Student: My target is a Bacillales polymerase beta nucleotidyltransferase domain-containing protein. The site mixes greasy and aromatic side chains with charged ones along a helical face. How does a binder cover the former without burying the latter unpaired?

The target sequence is: MVDLDKAIPMVIQVLNEQFSPYFIILFGSYAHGNRTPESDLDIAFLSEKESDLYVCFLTAQTLSEKIGVPVDLVDLQAASTVLRAQIMSTGKMIDVKDPLKKDKFHMYTYSQYARLNEERRPILERIAKEGKIFDR

My starting 87-residue minibinder is: SEKLDRAKEMLKNVFKEEFEENGDDDFINEDFIGQNAESFIHVFKDFLKNDKDFEDFEELREIIPDMDEDDFNELKELMEEVAEEEQ

Tutor: We can compare each round of swaps with the running best. All the structures and binding effects here come from computation, and none is measured.

Student: The opening swap is Phe19 to Val, in the binder's first helix. Phe19 rests against target Tyr110, Tyr113 and Ala114.

Tutor: Predicted binding is essentially unchanged, so the starting design stays. Val19 reaches only Tyr110, while binder Asn22 picks up target Asn117. The large ring appears dispensable.

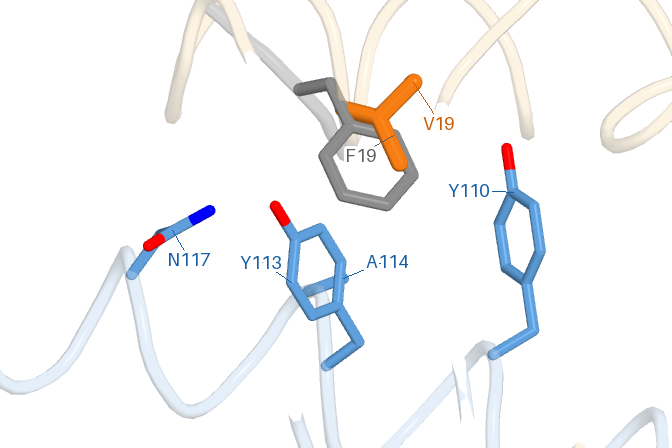
Phe19 to Val beside target Tyr110, Tyr113 and Ala114, with the old side chain gray, the new one orange and target residues blue. In every panel, a dashed line is a polar contact in that particular model; only those that persist from model to model count as bonds in the text.

Student: What about Phe27 to Glu with Asp46 to Pro? The binder's loop residue Phe27 touches target Ala85, Gln86, Ser89 and Tyr113, and Asp46, in its second helix, touches target Leu100.

Tutor: Predicted binding is sharply reduced, and both are dropped. No reliable bound arrangement emerges. Proline may disrupt the helix, and glutamate removes an aromatic contact, but this round cannot separate them.

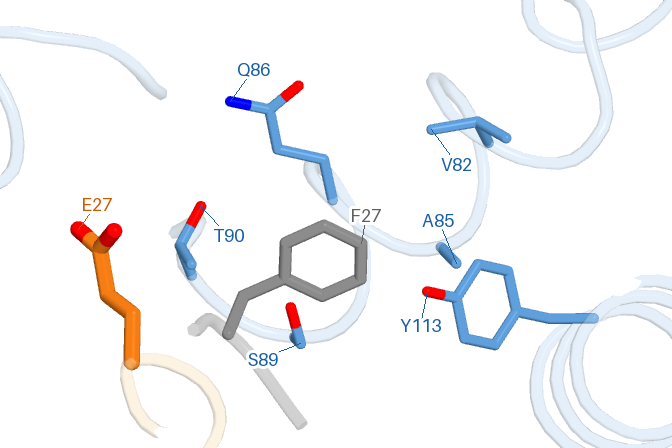
Phe27 to Glu, overlaid on the earlier pose near target Ala85, Gln86, Ser89 and Tyr113.

Student: And Phe19 to Leu, at that same patch of target Tyr110, Tyr113 and Ala114?

Tutor: This is predicted to improve binding and becomes the running best. Leu19 keeps all those partners, and binder Phe27 adds target Val82. Leucine may settle against the tyrosines more easily than a rigid ring, while reaching farther than valine.

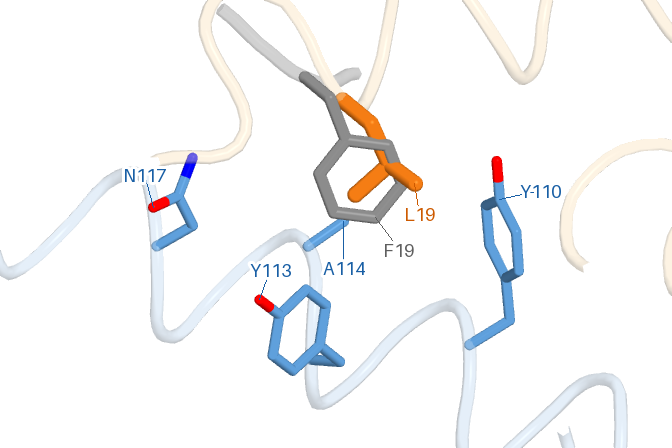
Phe19 to Leu among target Tyr110, Tyr113 and Ala114.

Student: Ile28, in the binder's loop, leans on target Tyr113. What does Ile28 to Tyr do?

Tutor: Predicted binding holds level, and Ile28 stays. Tyr28 finds no lasting partner, and the binder shifts. Its Asp25 loses target Tyr113 while its Phe32 gains it, and other contacts are traded too, so gains and losses may cancel.

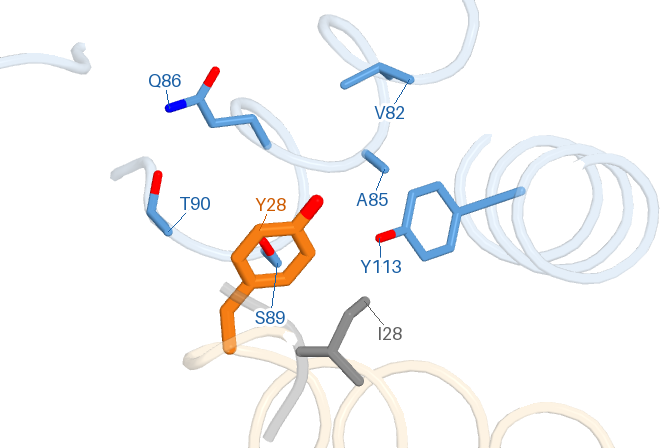
Ile28 to Tyr near target Ala85, Ser89 and Tyr113.

Student: Now take Asp24 to Lys with Phe27 to Glu, both in that loop. Asp24 has no stable contact, and Phe27 touches target Val82, Ala85, Gln86 and Tyr113.

Tutor: Predicted binding is improved, and both join the running best. The binder repositions, leaving Glu27 without a steady partner. Lys24 lies against target Tyr113 and Ala114 and hydrogen-bonds to the Tyr113 backbone, while binder Glu18 gains a salt bridge to target Arg115. These may outweigh the lost ring contacts, though neither swap earns the credit alone. Since Glu27 is tolerated here, proline looks the likelier culprit earlier.

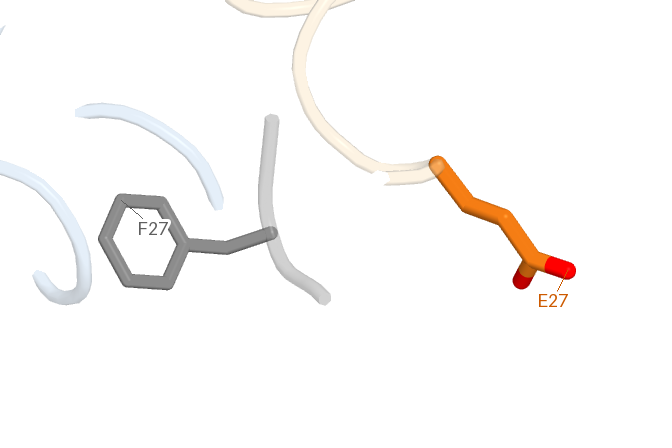
Phe27 to Glu, with the old binder overlaid on the new pose and no target residue near enough to draw.

Student: How about Asn22 to Leu with Phe32 to Val? Asn22, in the first helix, hydrogen-bonds to the backbone of target Ala114 and touches Glu118. Phe32, in the second, spans target Ala85, Ser89, His106, Tyr110 and Tyr113.

Tutor: The pair is predicted to impair binding severely and is discarded. Leu22 keeps its neighbors but cannot form that side-chain hydrogen bond, and Val32 reaches only Ser89 and Tyr110. The pose moves, and binder Phe15 loses its backbone hydrogen bond to Tyr110. Losing either the amide or the broad ring could be responsible.

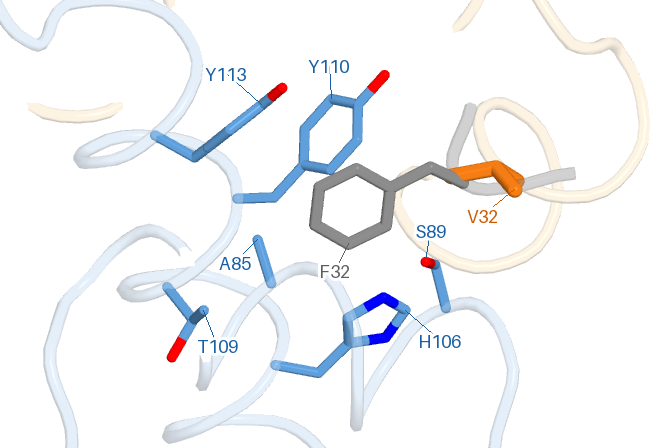
Phe32 to Val amid target Ala85, Ser89, His106, Tyr110 and Tyr113.

Student: Consider Ser39 to Arg with Leu60 to Ile. Ser39, in the second helix, hydrogen-bonds to target Asp103 and touches His106. Leu60, in the third, only grazes target Met107.

Tutor: Predicted binding is greatly reduced, so neither is kept. The model cannot place this variant with confidence. Arginine could in principle pair with Asp103, but may be too long for serine's space. The branched isoleucine could also disturb its own helix.

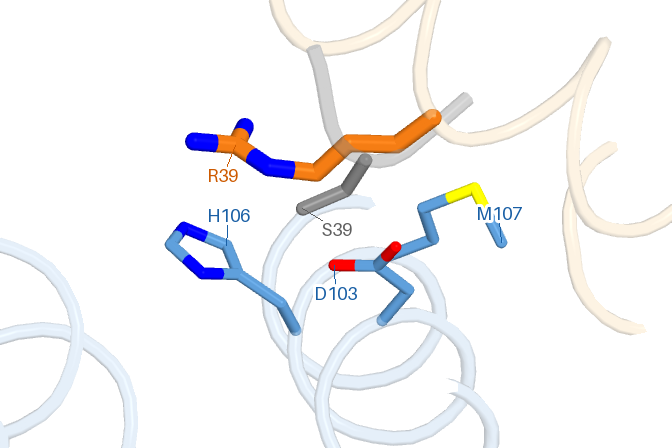
Ser39 to Arg beside target Asp103, His106 and Met107.

Student: What of Lys24 to Ile with Asn36 to His? Lys24 has its contacts with target Tyr113 and Ala114. Asn36, in the second helix, touches target His106 and Tyr110, and its backbone hydrogen-bonds to His106.

Tutor: Together they are predicted to impair binding heavily, and both are dropped. Ile24 keeps the packing without the hydrogen bond. His36 meets target Met107 and Tyr110 but loses His106, and the salt bridge from binder Glu18 disappears. A ring may fit poorly at 36, though either swap could contribute.

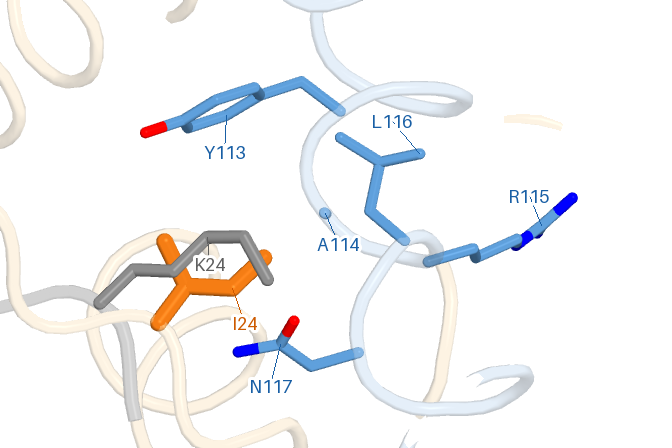
Lys24 to Ile near target Tyr113, Ala114 and Arg115.

Student: His42, in the second helix, touches target Pro99 and Leu100 and hydrogen-bonds to Asp103. How does His42 to Arg fare?

Tutor: Predicted binding is about the same, and histidine stays. Arg42 forms a salt bridge with Asp103, but gives up Pro99 and Leu100 and approaches the positive target Lys102, which plausibly offsets the gain. Binder Asn36 also loses its backbone hydrogen bond.

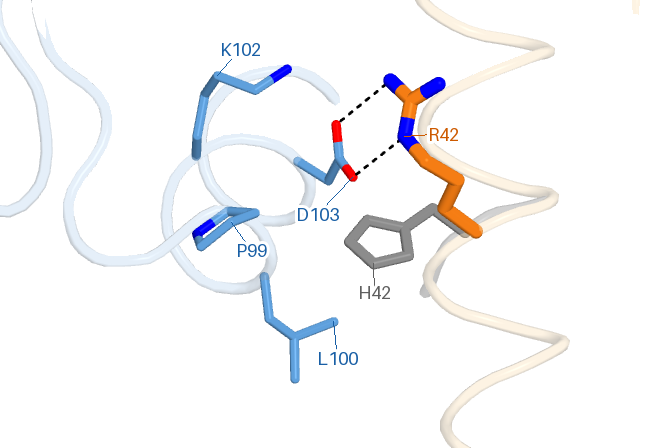
His42 to Arg near target Pro99, Leu100, Lys102 and Asp103.

Student: Suppose we combine Leu19 to Ile with Asn36 to Phe. Leu19 covers target Tyr110, Tyr113 and Ala114, and Asn36 sits against His106 and Tyr110.

Tutor: Predicted binding is reduced by a wide margin, and the running best stands. The binder shifts, Ile19 loses steady contact, and Phe36 trades target His106 for Met107. Binder Glu18 loses target Arg115 and nears the like-charged Glu118. Bulk at 36 may push the helices out of place, but isoleucine's different branching could matter too.

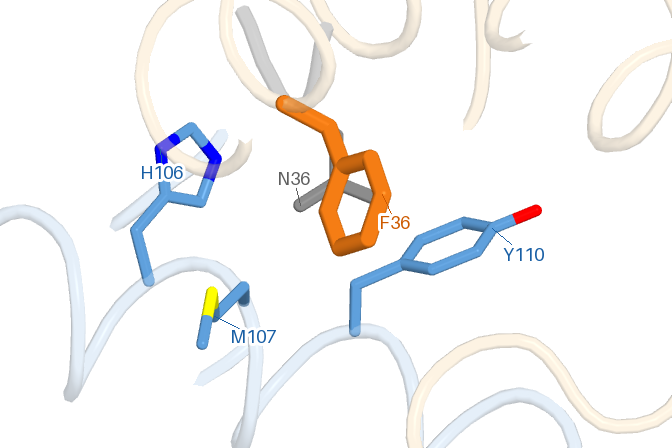
Asn36 to Phe beside target His106, Met107 and Tyr110.

Student: And His42 to Tyr with Pro65 to Trp? His42 contacts target Pro99, Leu100 and Asp103, while Pro65, in a binder loop, just brushes target Arg115.

Tutor: There is no real change in predicted binding, so neither carries forward. Tyr42 keeps the packing without the hydrogen bond, and Trp65 finds no regular partner. Binder Lys24 also loses its hydrogen bond. Neither bond seems essential.

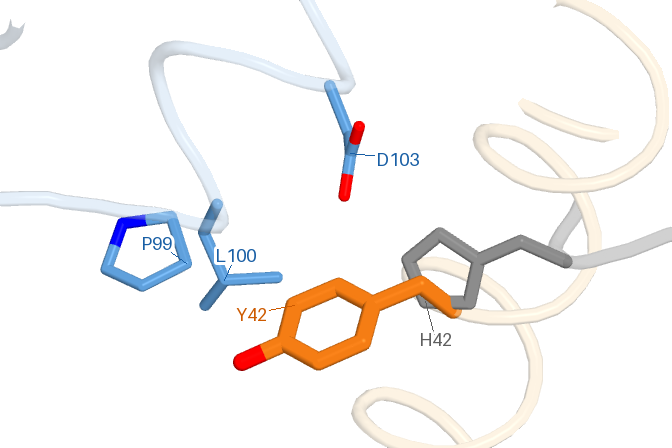
His42 to Tyr against target Pro99, Leu100 and Asp103.

Student: What happens with Asn36 to Leu alone, where the asparagine meets target His106 and Tyr110?

Tutor: Predicted binding is reduced, and Asn36 stays. Leu36 touches both residues but lacks the backbone hydrogen bond, and binder Phe32 loses target Ala85 and His106, despite new contacts elsewhere. That bond also vanished with Arg42 at no evident cost, so the likelier explanation is that a compact polar amide fits here and lets neighboring side chains seat properly.

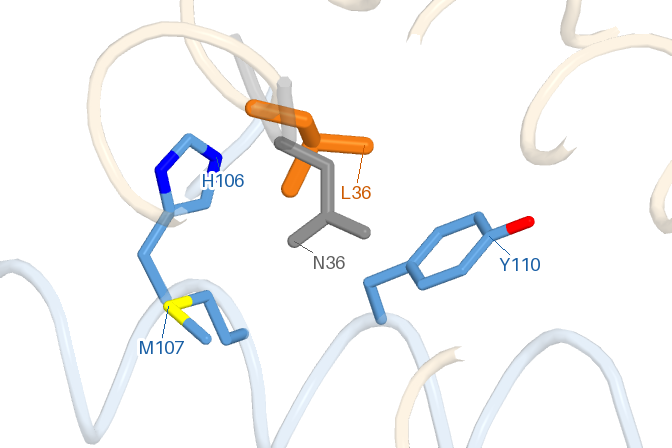
Asn36 to Leu near target His106, Met107 and Tyr110.

Student: Take His42 to Gln with Leu60 to Met. His42 lies by target Pro99, Leu100 and Asp103, and Leu60 skims target Met107.

Tutor: Predicted binding is much as before, and neither is adopted. Gln42 touches only Asp103, and Met60 has no consistent contact. Position 42 seems permissive, having accepted charged, aromatic and neutral polar replacements.

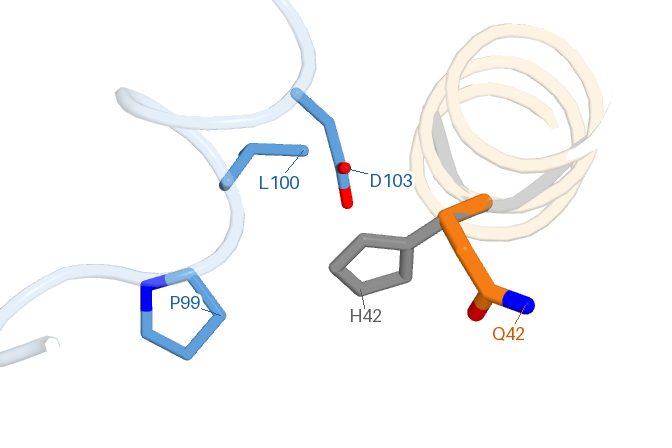
His42 to Gln beside target Pro99, Leu100 and Asp103.

Student: What about Asn22 to His? The asparagine hydrogen-bonds to the backbone of target Ala114 and touches Glu118.

Tutor: That leaves predicted binding effectively unchanged, so Asn22 remains. His22 preserves the Ala114 bond and adds one to Glu118, while binder Lys24 loses its bond to target Tyr113. Histidine can apparently fill asparagine's role as a donor.

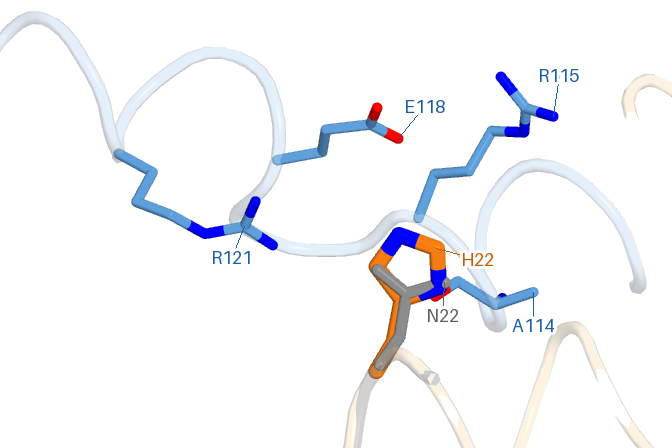
Asn22 to His near target Ala114 and Glu118.

Student: In the running best, Ile63 of the third helix touches target Phe134. What does Ile63 to Leu do?

Tutor: It is predicted to improve binding, and Leu63 enters the running best. It rests on target Met107 instead, joining the second helix around that greasy side chain. Leucine's shape may suit the spot better, and it generally favors helices more than isoleucine does.

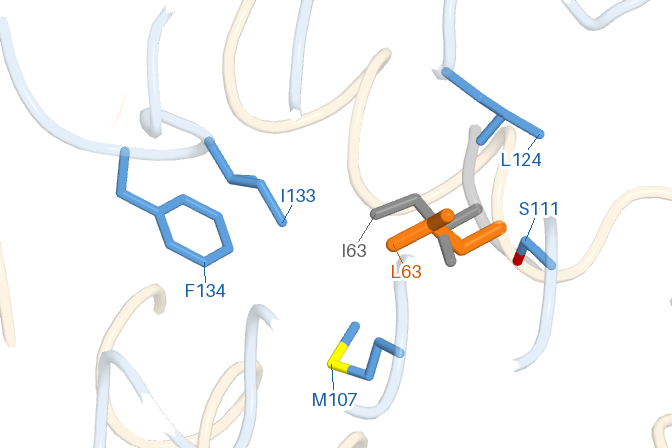
Ile63 to Leu near target Met107 and Phe134.

Student: With Leu63 in place, Asn36 touches target His106, Met107 and Tyr110 and retains its backbone hydrogen bond. How does Asn36 to Leu do here?

Tutor: Predicted binding is strongly reduced, and Asn36 stays. Leu36 loses Met107 and the hydrogen bond, and the pose shifts. Binder Phe32 again loses target Ala85 and His106, and binder Leu19 loses Tyr113. Seeing this swap alone in both backgrounds strengthens the inference that asparagine helps seat the wider interface.

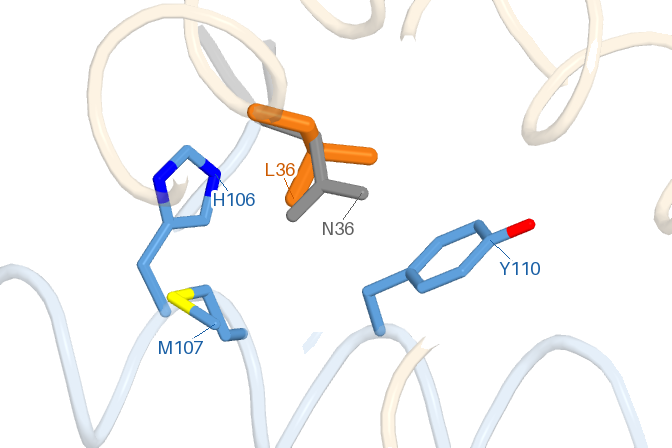
Asn36 to Leu among target His106, Met107 and Tyr110.

Student: The binder's own Val82, in its fourth helix, has no persistent target contact. What about Val82 to Ile?

Tutor: Predicted binding is unchanged for practical purposes, and valine stays. Ile82 has no steady contact either, as one might expect of a conservative swap away from the interface.

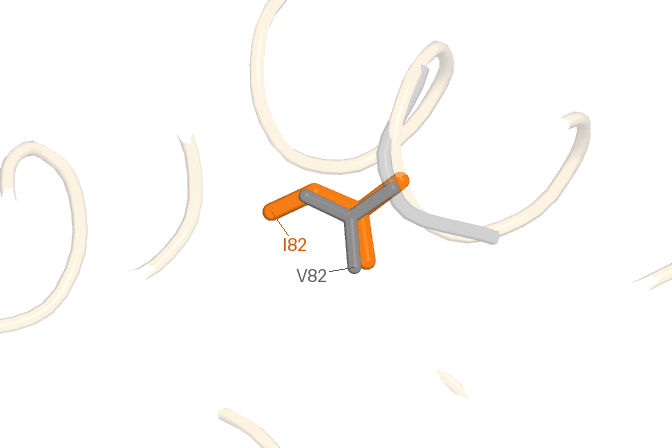
Binder Val82 to Ile, with the old binder overlaid on the new pose and no target residue within drawing range.

Student: And Leu63 to Pro, where the leucine rests on target Met107?

Tutor: This swap is predicted to impair binding, so Leu63 stays. Pro63 touches target Tyr108 instead, and binder Ser39 also loses Met107. Proline probably distorts the helix and leaves the methionine less well covered.

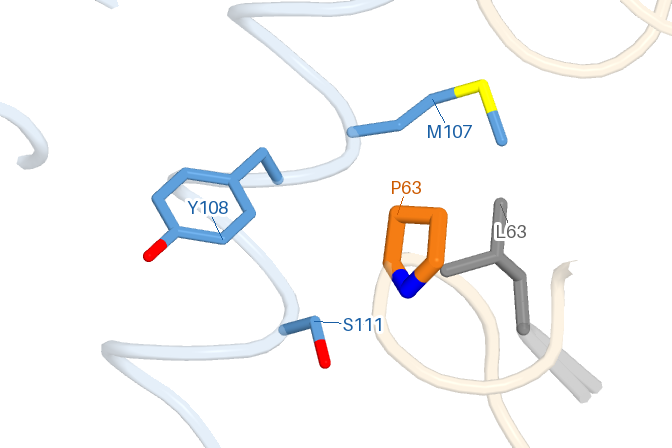
Leu63 to Pro, with the old binder overlaid on the new pose near target Met107, Tyr108 and Ser111.

Student: Which design comes out best overall, and what does this target want?

Tutor: The best combines Phe19 to Leu, Asp24 to Lys, Phe27 to Glu and Ile63 to Leu. Its predicted binding is greatly improved over the start, and its modelled interface is confident.

Its sequence is: SEKLDRAKEMLKNVFKEELEENGKDDEINEDFIGQNAESFIHVFKDFLKNDKDFEDFEELRELIPDMDEDDFNELKELMEEVAEEEQ

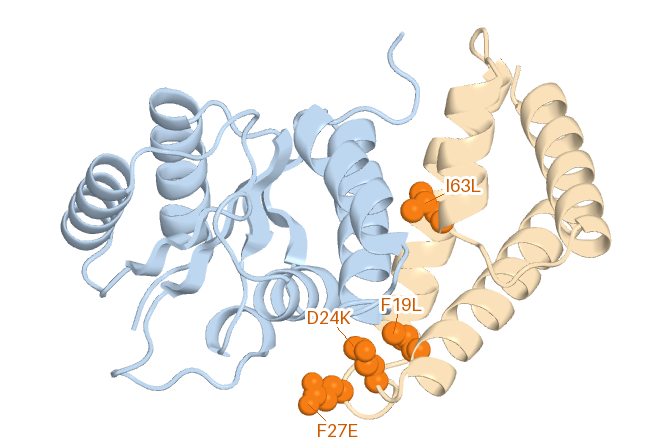
The final complex, with the target pale blue, the binder pale orange and side chains that differ from the start as orange spheres.

Tutor: The predictions favor nonpolar cover for two target patches. Around Tyr110, Tyr113 and Ala114, leucine does best at binder position 19, alongside Phe15 and Phe32. Around Met107, leucine does best at 63, alongside binder Phe40 and Val43.

Between those patches, they favor asparagine at 36, against target His106. Small, polar Ser39 by target Asp103, a hydrogen-bond donor at 22 and the ring at 32 look worth keeping, though the evidence comes from paired swaps. Lys24 and Glu27 are favored as a pair, with binder Glu18 reaching target Arg115. Position 42 is tolerant. The predictions argue against leucine at 36, probably rings there too, and proline in the contacting helices.